User: Here are the target, AclJ from Actinomycetes (possibly just one domain of it), and an antibody Fv designed against it.

Target: MSPMMYLPDEEDPDTIYVFASKAGAPTNPDWYYNLVTAGEAEIERGTEQYAVTVGEVTGEERDLLFAEQARRYPGFADYAEKTAGIRTIPVLALRRR

Starting design: VH: EVKLLESGPGLVAPSESLSITCTISGFSLARTSMSWIRQPPGKGLEWLGVILGDGDTDFNSLFKSRLSITRDNSKSQVFLEMDSLQTDDTAMYYCAKHFGSALIQYWGQGTSVTVSS VL: EIVMTQSPKFMSTSIGDRVNITCKATQNVNNYLTWYQQKPGQSPQALIFLASKRYTGVPARFTGSGSGTDFTLTINNVKSEDLADYFCLQENQYPLTFGSGTKLEIK

Predicted starting complex, target first:
């Protein structure tokens, strides 16, 4: 179980977003593939542990979420630059079951 | 579907106050940032201020002394109050929904306010 | 406050032409720039976000380019329905500030 940065959904308290940035490395982290393949996971958030469903966010919504993450944490803009032309950093939505 | 609808007085006498209500639907107002923008007739857009998802506000310094922005999450409403109106405050007034803290994603249809004696 | 200088103020063009509208910021706004279209009697409609990304439903003939301080909206193959005012908005920092606008006429 690895700690990860997440962005809470601004409307649904049961949804968070995680970013497969791997500090700007050219390949996606293994946990990205594991989550997408499983389609579900258990997560720990604060004092709670609960099941989530996994959805990949793409297109316009992905770009908006990534831009907000980069605004809050400018290092993510560096990760986007490092990966430009190599991969698009995936964004996953984790929704409480 | 996201909807924003502004409702205001239409006509305001000089030196009086303006109160405009933005009623929203299709999203939860809680933790959502909302801006107010105006457009004087035949002119460009002026950002007035924002109420952030956490309730903090930030105002354009040109208007800050006369503005208040509040919201009521239970009614799905955001409110603009502006004091001491003059004729050059005549404009179309819009509320707008942000994505995150700054990106403006959706606009209301606007409500026309005329300041005239 | 970041001042957005938009040009030209007016442009008259023909159907089928290519049009460029520019915005220049007094400070770096990264890619946090949105282009709007406002048709007569309507509220602004967003065309481009993050300098170059088209919103869903926006025709491909609208393209955005630039970063930092210099930005361009390009309209290729202008159509009669493109008659509108066009505005940029920087969303990098408060106060949010708009360009002064470009009125596009179709001859």
């Amino acid at each position: 179980m690895s700690p990860m940065m997440y962005l809470p959904d601004e409307e649904d308290p049961d949804t968070i977003y995680v970013f497969a940035s791997k500090a700007g490395a050219p390949t996606n982290p293994d946990w990205y593939y594991n989550l997408v393949t499983a389609g579900e996971a258990e997560i720990e958030r604060g004092t709670e542990q609960y099941a989530v469903t996994v959805g990949e966010v793409t297109g316009e919504e992905r770009d908006l979420l990534f831009a907000e993450q980069a605004r809050r944490y400018p290092g993510f803009a560096d990760y986007a630059e490092k990966t430009a032309g190599i991969r698009t950093i995936p964004v996953l939505a984790l929704r409480r079951r | 579907e996201v909807k924003l609808l502004e409702s205001g007085p239409g006509l305001v006498a000089p030196s009086e106050s303006l109160s405009i209500t933005c009623t929203i639907s299709g999203f939860s107002l809680a933790r959502t940032s909302m801006s107010w923008i105006r457009q004087p007739p035949g002119k460009g857009l002026e950002w007035l201020g924002v109420i952030l998802g956490d309730g903090d506000t930030d105002f354009n310094s040109l208007f800050k002394s006369r503005l208040s922005i509040t919201r009521d999450n239970s009614k799905s409403q955001v409110f603009l109050e502006m004091d001491s109106l003059q004729t050059d405050d005549t404009a179309m007034y819009y509320c707008a929904k942000h994505f995150g803290s700054a990106l403006i994603q959706y606009w209301g249809q606007g409500t026309s306010v005329t300041v005239s004696s | 406050e970041i001042v957005m200088t938009q040009s030209p103020k007016f442009m008259s063009t023909s159907i089928g032409d290519r049009v460029n509208i520019t915005c220049k910021a007094t400070q770096n706004v990264n890619n946090y720039l949105t282009w709007y279209q406002q048709k007569p009697g309507q509220s602004p409609q967003a065309l481009i976000f993050l300098a170059s990304k088209r919103y869903t439903g926006v025709p491909a003939r609208f393209t955005g380019s630039g970063s930092g301080t210099d930005f361009t909206l390009t309209i290729n193959n202008v159509k009669s329905e493109d008659l509108a005012d066009y505005f940029c908005l920087q969303e990098n920092q408060y106060p949010l500030t708009f360009g002064s606008g470009t009125k596009l006429e179709i001859k």

How does the antibody sit?

Expert: All the structures and binding changes here are computed predictions, not observations. Residues are numbered sequentially along each chain.

The Fv covers an acidic target loop, Leu7 to Glu11, and a helical stretch, Glu60 to Arg72. Heavy-chain CDR-H1 meets the loop, while CDR-H3 spans both, touching the target's Glu10, Leu64, Leu65 and Glu68. The light chain follows the helix from Glu60 to Arg71.

User: The first trial changes heavy-chain serine 101 to threonine. The serine's backbone hydrogen-bonds to the target's Glu68. Does this make a weaker binder?

Expert: No, predicted binding is about the same. Threonine keeps that bond and adds a side-chain bond to Glu68, which may merely replace one with water. The starting design remains the incumbent, the best so far.

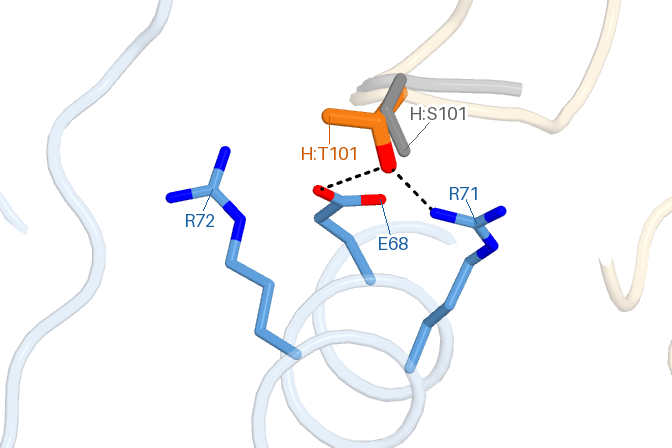
Heavy-chain serine 101 to threonine near the target's Glu68 and Arg71, with the old side chain gray, the new one orange and target residues blue. These views use one predicted model apiece and draw its polar contacts as dashes; the discussion ignores those that don't recur across predictions.

User: Heavy-chain Gly100 makes a backbone hydrogen bond to the target's Glu10. Would changing glycine 100 to tyrosine be an upgrade?

Expert: Yes, a predicted upgrade. Tyrosine keeps that bond, packs against the target's Leu7, Asp9, Glu10, Leu65 and Glu68, and hydrogen-bonds to the backbone of Pro8 and Glu10. Its ring apparently fills vacant space between loop and helix. This design becomes the incumbent.

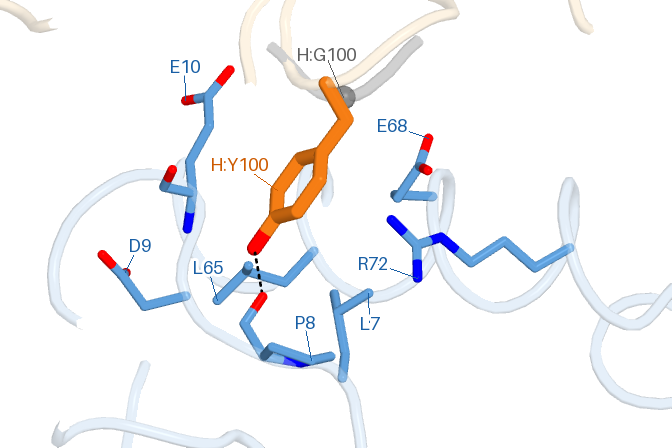
Heavy-chain glycine 100 to tyrosine, with the target's Leu7 to Glu10, Leu65 and Glu68.

User: With Tyr100 beside it, heavy-chain Ser101 only grazes the target's Glu68 and Arg71. How does serine 101 to threonine compare with the incumbent now?

Expert: It probably outperforms it in the model, and is carried forward. Threonine hydrogen-bonds to the target's Arg71. The tyrosine may have shifted CDR-H3 enough for a branched, less flexible residue to be useful.

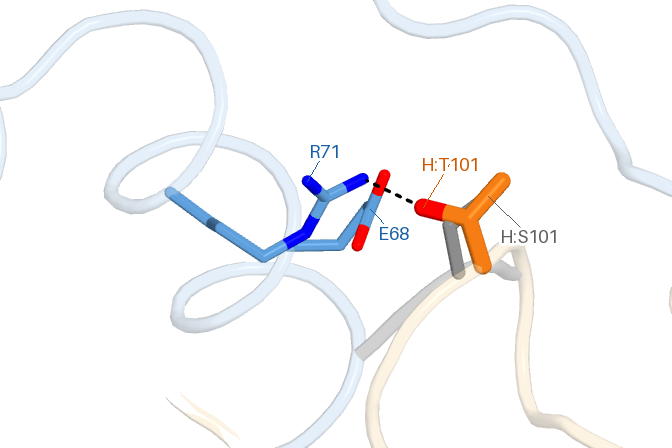
Heavy-chain serine 101 to threonine, with the target's Glu68 and Arg71.

User: Heavy-chain Thr32 brushes the target's Glu10 and Glu11. What is the effect of threonine 32 to valine?

Expert: Neutral, as predicted. The similarly shaped valine packs against Glu10, but a little nonpolar contact with a charged residue seems worth little. The incumbent stays.

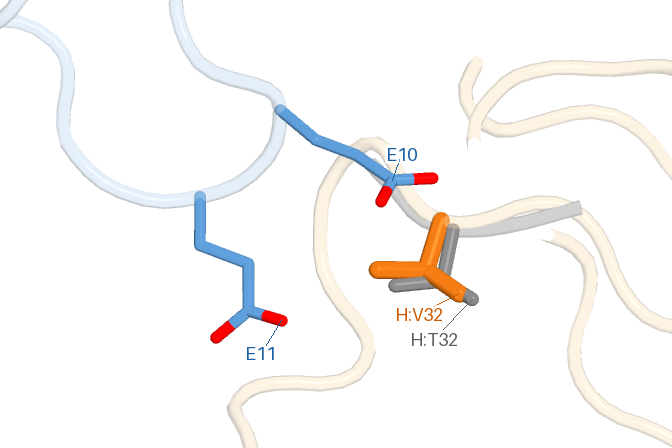
Heavy-chain threonine 32 to valine, with the target's Glu10 and Glu11.

User: Heavy-chain Ser28 hydrogen-bonds through its backbone to the target's Glu11. Does serine 28 to asparagine weaken binding?

Expert: No, modelled binding is essentially unchanged. Asparagine makes only glancing contact with Glu11, suggesting that the bond contributes little. Serine stays.

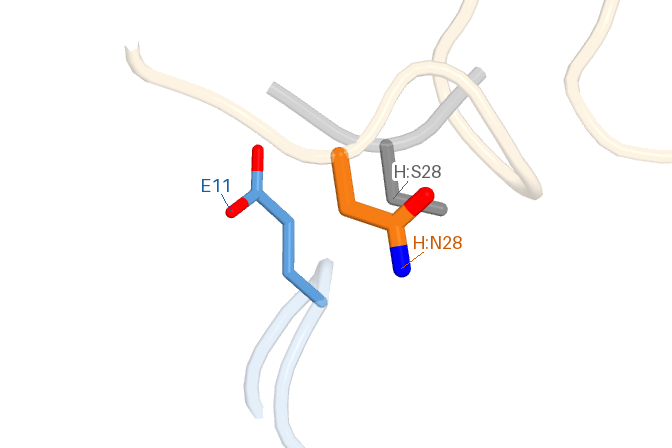
Heavy-chain serine 28 to asparagine, with the target's Glu11.

User: Heavy-chain Ser33 has no consistent contact with the target. Suppose we change serine 33 to asparagine. Is that an upgrade?

Expert: Yes, predicted binding improves, giving a new incumbent. Asparagine makes no lasting contact either, but heavy-chain Thr101 trades its hydrogen bond to the target's Arg71 for packing against it, and gains backbone and side-chain bonds to Glu68. The benefit is plausibly indirect, through the positioning of CDR-H3.

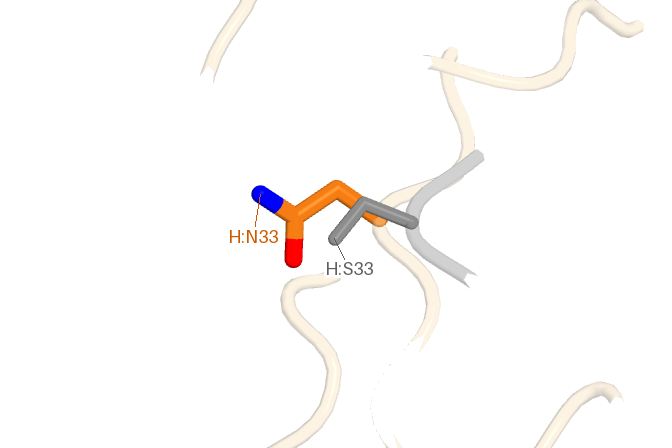
Heavy-chain serine 33 to asparagine, with no target residue near enough to be drawn.

User: Heavy-chain Ser28 still has its backbone bond to the target's Glu11. How does serine 28 to asparagine fare against this incumbent?

Expert: It probably matches it in the model. This time asparagine keeps the backbone bond, which needs no particular side chain. Keeping or losing it appears to matter little, and serine stays.

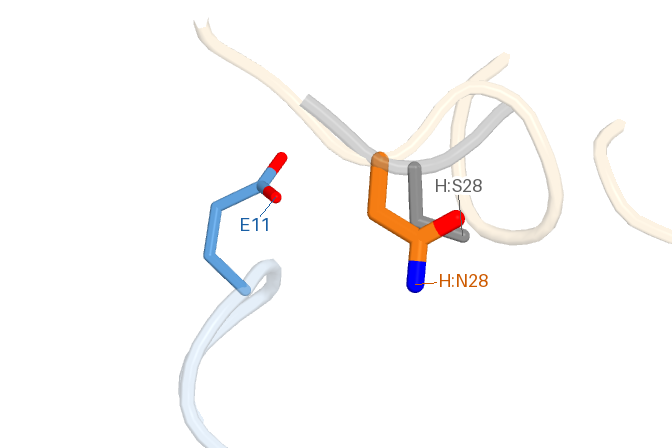
Heavy-chain serine 28 to asparagine, beside the target's Glu11.

User: Heavy-chain Thr32 now just skims the target's Glu11. What is the effect of threonine 32 to valine here?

Expert: Neutral, by prediction. Valine has no stable target contact, while heavy-chain Arg31 gains a hydrogen bond to the backbone of the target's Glu10. Position 32 seems peripheral, and the incumbent stands.

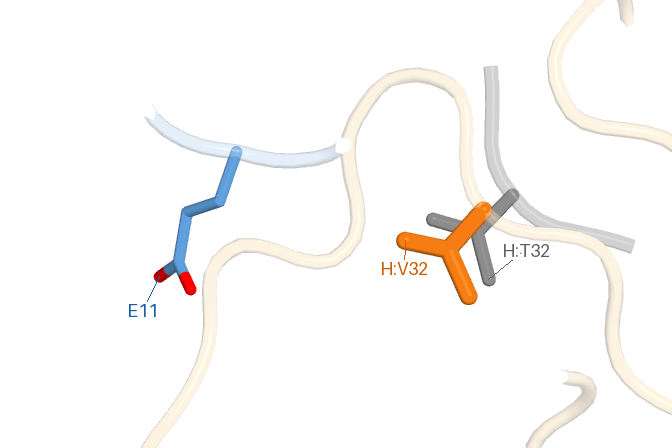
Heavy-chain threonine 32 to valine, beside the target's Glu11.

User: Heavy-chain Tyr100 packs against the target's Leu7, Glu10, Leu65 and Glu68, and hydrogen-bonds to Pro8 and Glu10. Does tyrosine 100 to lysine make a weaker binder?

Expert: Yes, predicted to be far weaker, so tyrosine stays. Lysine forms a salt bridge with the target's Asp9 and touches Glu10 and Glu68, but loses both leucines and both hydrogen bonds. Heavy-chain Leu103 also leaves the target's Leu64. Even amid acidic residues, a positive charge seems a poor substitute for a space-filling ring.

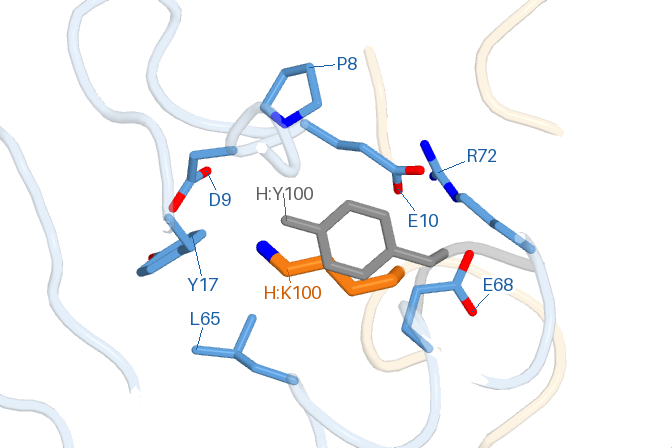
Heavy-chain tyrosine 100 to lysine, with the target's Pro8, Asp9, Glu10, Leu65 and Glu68.

User: Light-chain Tyr32 lies against the target's Ala67 and Arg71 and hydrogen-bonds to the backbone of both. Would tyrosine 32 to valine be an upgrade?

Expert: No, a large predicted downgrade, and it is dropped. Valine scarcely reaches Arg71, and heavy-chain Leu103 loses the target's Leu64. Valine has neither the length nor the hydroxyl that likely secure this end of the helix.

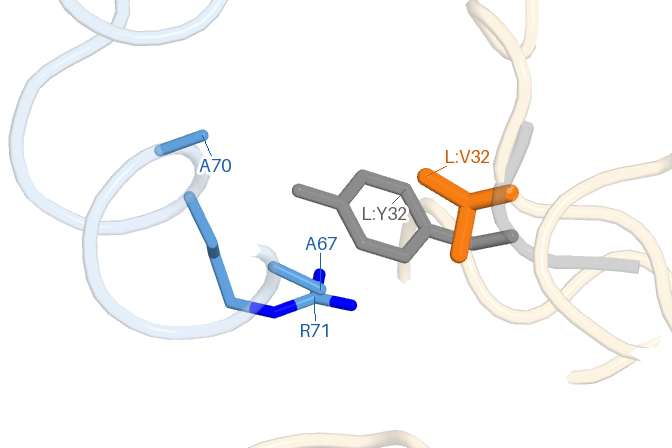
Light-chain tyrosine 32 to valine, with the target's Ala67, Ala70 and Arg71.

User: Heavy-chain Lys97 forms a salt bridge with the target's Glu10. Evaluate lysine 97 to histidine against the incumbent.

Expert: It probably underperforms in the model, so lysine stays. Histidine, shorter and mostly uncharged, holds no target contact. Heavy-chain Arg31 gains a bond to the backbone of the target's Glu10, which apparently cannot replace the salt bridge.

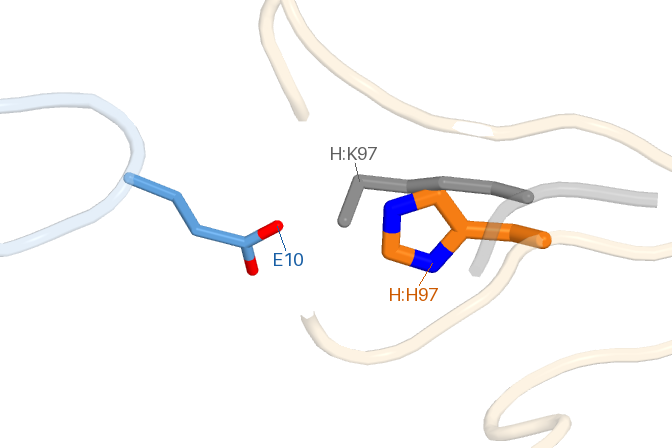
Heavy-chain lysine 97 to histidine, with the target's Glu10.

User: Heavy-chain Phe99 rests on the target's Leu64 and Leu65. What does phenylalanine 99 to asparagine do?

Expert: Negative, and strongly so in the prediction. The model cannot place this variant reliably, so its contacts are unknown. A small polar amide presumably covers two leucines poorly. The incumbent stays.

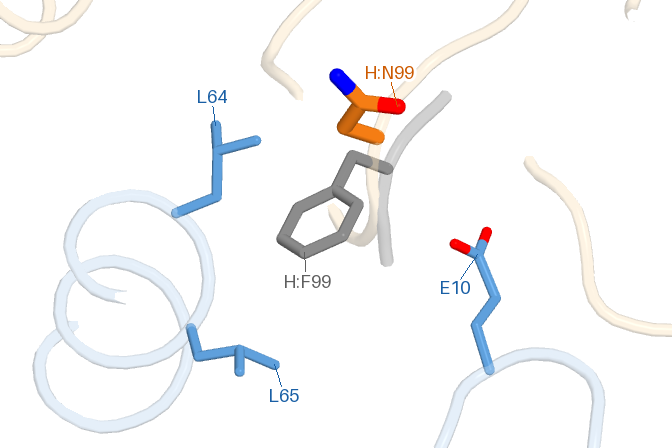
Heavy-chain phenylalanine 99 to asparagine, with the target's Glu10, Leu64 and Leu65.

User: Heavy-chain Tyr100 still spans the target's loop and helix. Does reverting tyrosine 100 to glycine weaken binding?

Expert: Yes, it is predicted to be weaker. Glycine keeps only the backbone bond to the target's Glu10. Heavy-chain Lys97 also loses its salt bridge, and heavy-chain Ser28 its bond to the target's Glu11, so the ring may steady neighboring contacts too. Tyrosine stays.

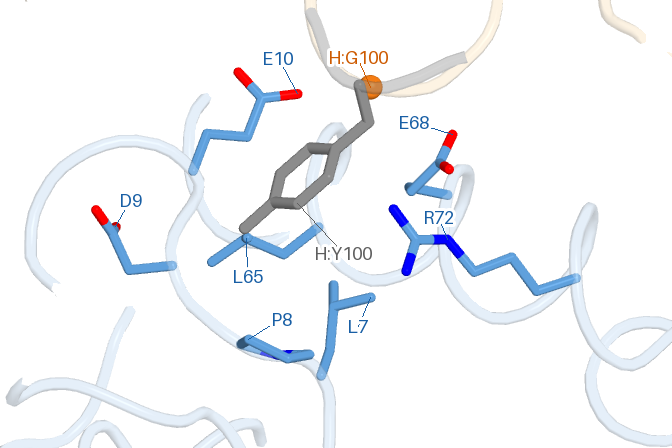
Heavy-chain tyrosine 100 to glycine, with the target's Leu7 to Glu10, Leu65 and Glu68.

User: Back at heavy-chain Phe99, on the target's Leu64 and Leu65, would phenylalanine 99 to leucine be an upgrade?

Expert: No, a predicted downgrade. Leucine holds Leu64 but misses Leu65. Taken with the asparagine result, this suggests the patch needs both nonpolar character and breadth. Phenylalanine stays.

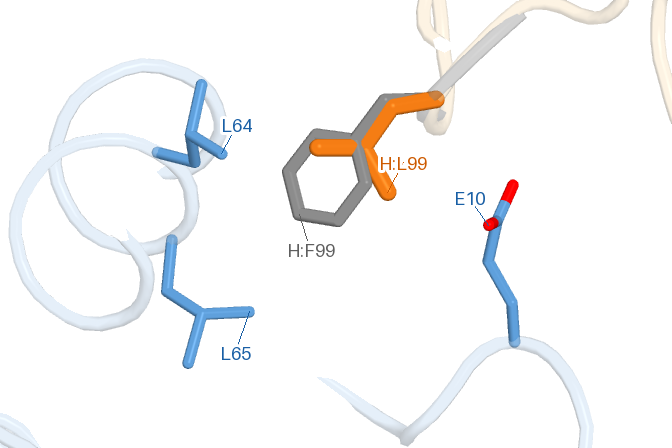
Heavy-chain phenylalanine 99 to leucine, with the target's Glu10, Leu64 and Leu65.

User: Heavy-chain Ala102 lightly touches the target's Arg71. How does alanine 102 to tyrosine compare with the incumbent?

Expert: It is predicted to fall short, and is dropped. Tyrosine packs against Arg71, but heavy-chain Thr101 loses its own packing there and its backbone bond to the target's Glu68. The ring probably crowds a useful neighbor.

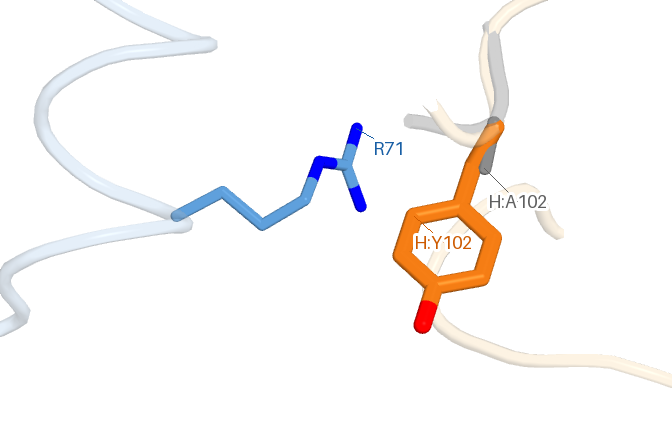
Heavy-chain alanine 102 to tyrosine, with the target's Arg71.

User: Heavy-chain Phe27 leans on the target's Glu11. What is the effect of phenylalanine 27 to asparagine?

Expert: Neutral, the model says. Asparagine hydrogen-bonds to Glu11 instead, apparently an even trade at the edge of the interface. The incumbent stays.

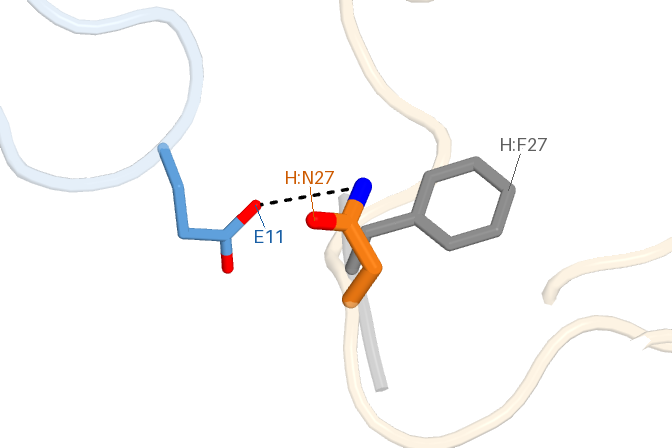
Heavy-chain phenylalanine 27 to asparagine, with the target's Glu11.

User: Light-chain Lys53 packs against the target's Asp63 and forms a salt bridge with it. Does lysine 53 to arginine make a weaker binder?

Expert: No, expected binding is about level. Arginine loses the packing but keeps the salt bridge, so either positive side chain seems to serve. Lysine stays.

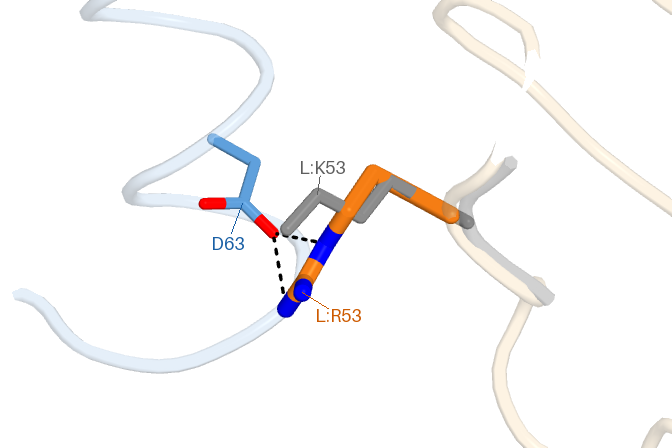
Light-chain lysine 53 to arginine, with the target's Asp63.

User: Light-chain Phe49, a framework residue, packs against the target's Glu60, Asp63 and Leu64. Would phenylalanine 49 to lysine be an upgrade?

Expert: No, a predicted downgrade. Lysine touches Glu60 and Leu64 but forms no salt bridge. Light-chain Tyr55 loses the target's Glu60, and heavy-chain Leu103 loses Leu64. Heavy-chain Ser28 and Arg31 gain contacts with the target's Glu11, but these apparently cannot offset the disrupted packing on the helix. Phenylalanine stays.

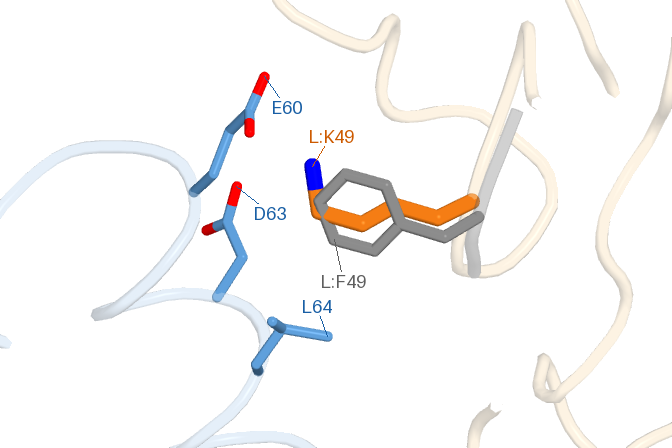
Light-chain phenylalanine 49 to lysine, with the target's Glu60, Asp63 and Leu64.

User: Which design is best overall?

Expert: The one with three heavy-chain mutations: glycine 100 to tyrosine, serine 101 to threonine and serine 33 to asparagine. It is predicted to bind far better than the start, with a confidently modelled interface.

Final design: VH: EVKLLESGPGLVAPSESLSITCTISGFSLARTNMSWIRQPPGKGLEWLGVILGDGDTDFNSLFKSRLSITRDNSKSQVFLEMDSLQTDDTAMYYCAKHFYTALIQYWGQGTSVTVSS VL: EIVMTQSPKFMSTSIGDRVNITCKATQNVNNYLTWYQQKPGQSPQALIFLASKRYTGVPARFTGSGSGTDFTLTINNVKSEDLADYFCLQENQYPLTFGSGTKLEIK

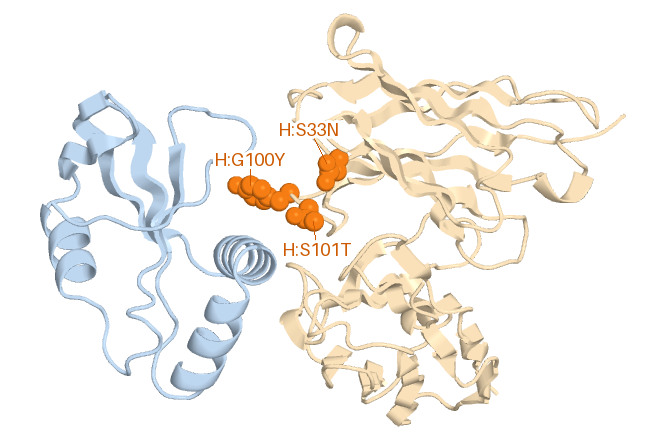
The whole final complex, with the target pale blue, the binder pale orange and side chains that differ from the start as orange spheres.

User: What does this target want from a binder?

Expert: Despite its acidic surface, the predictions favor well-placed aromatic rings. Heavy-chain Tyr100 fills the space between the target's loop and helix, and heavy-chain Phe99 covers its Leu64 and Leu65. Light-chain Phe49 packs around the target's Leu64, while light-chain Tyr32 adds hydrogen bonds to its packing on Ala67 and Arg71.

They also favor positive charges with defined partners: heavy-chain Lys97 for the target's Glu10, and lysine or arginine at light-chain 53 for its Asp63. Heavy-chain Thr101 helps once Tyr100 is present, and heavy-chain Asn33 seems to help indirectly. Heavy-chain positions 27, 28 and 32 tolerate the changes tried without gain.

The predictions argue against shrinking the four central aromatics, trading a ring for lysine just because acids are nearby, breaking the salt bridge to the target's Glu10, or putting a bulky ring at heavy-chain 102.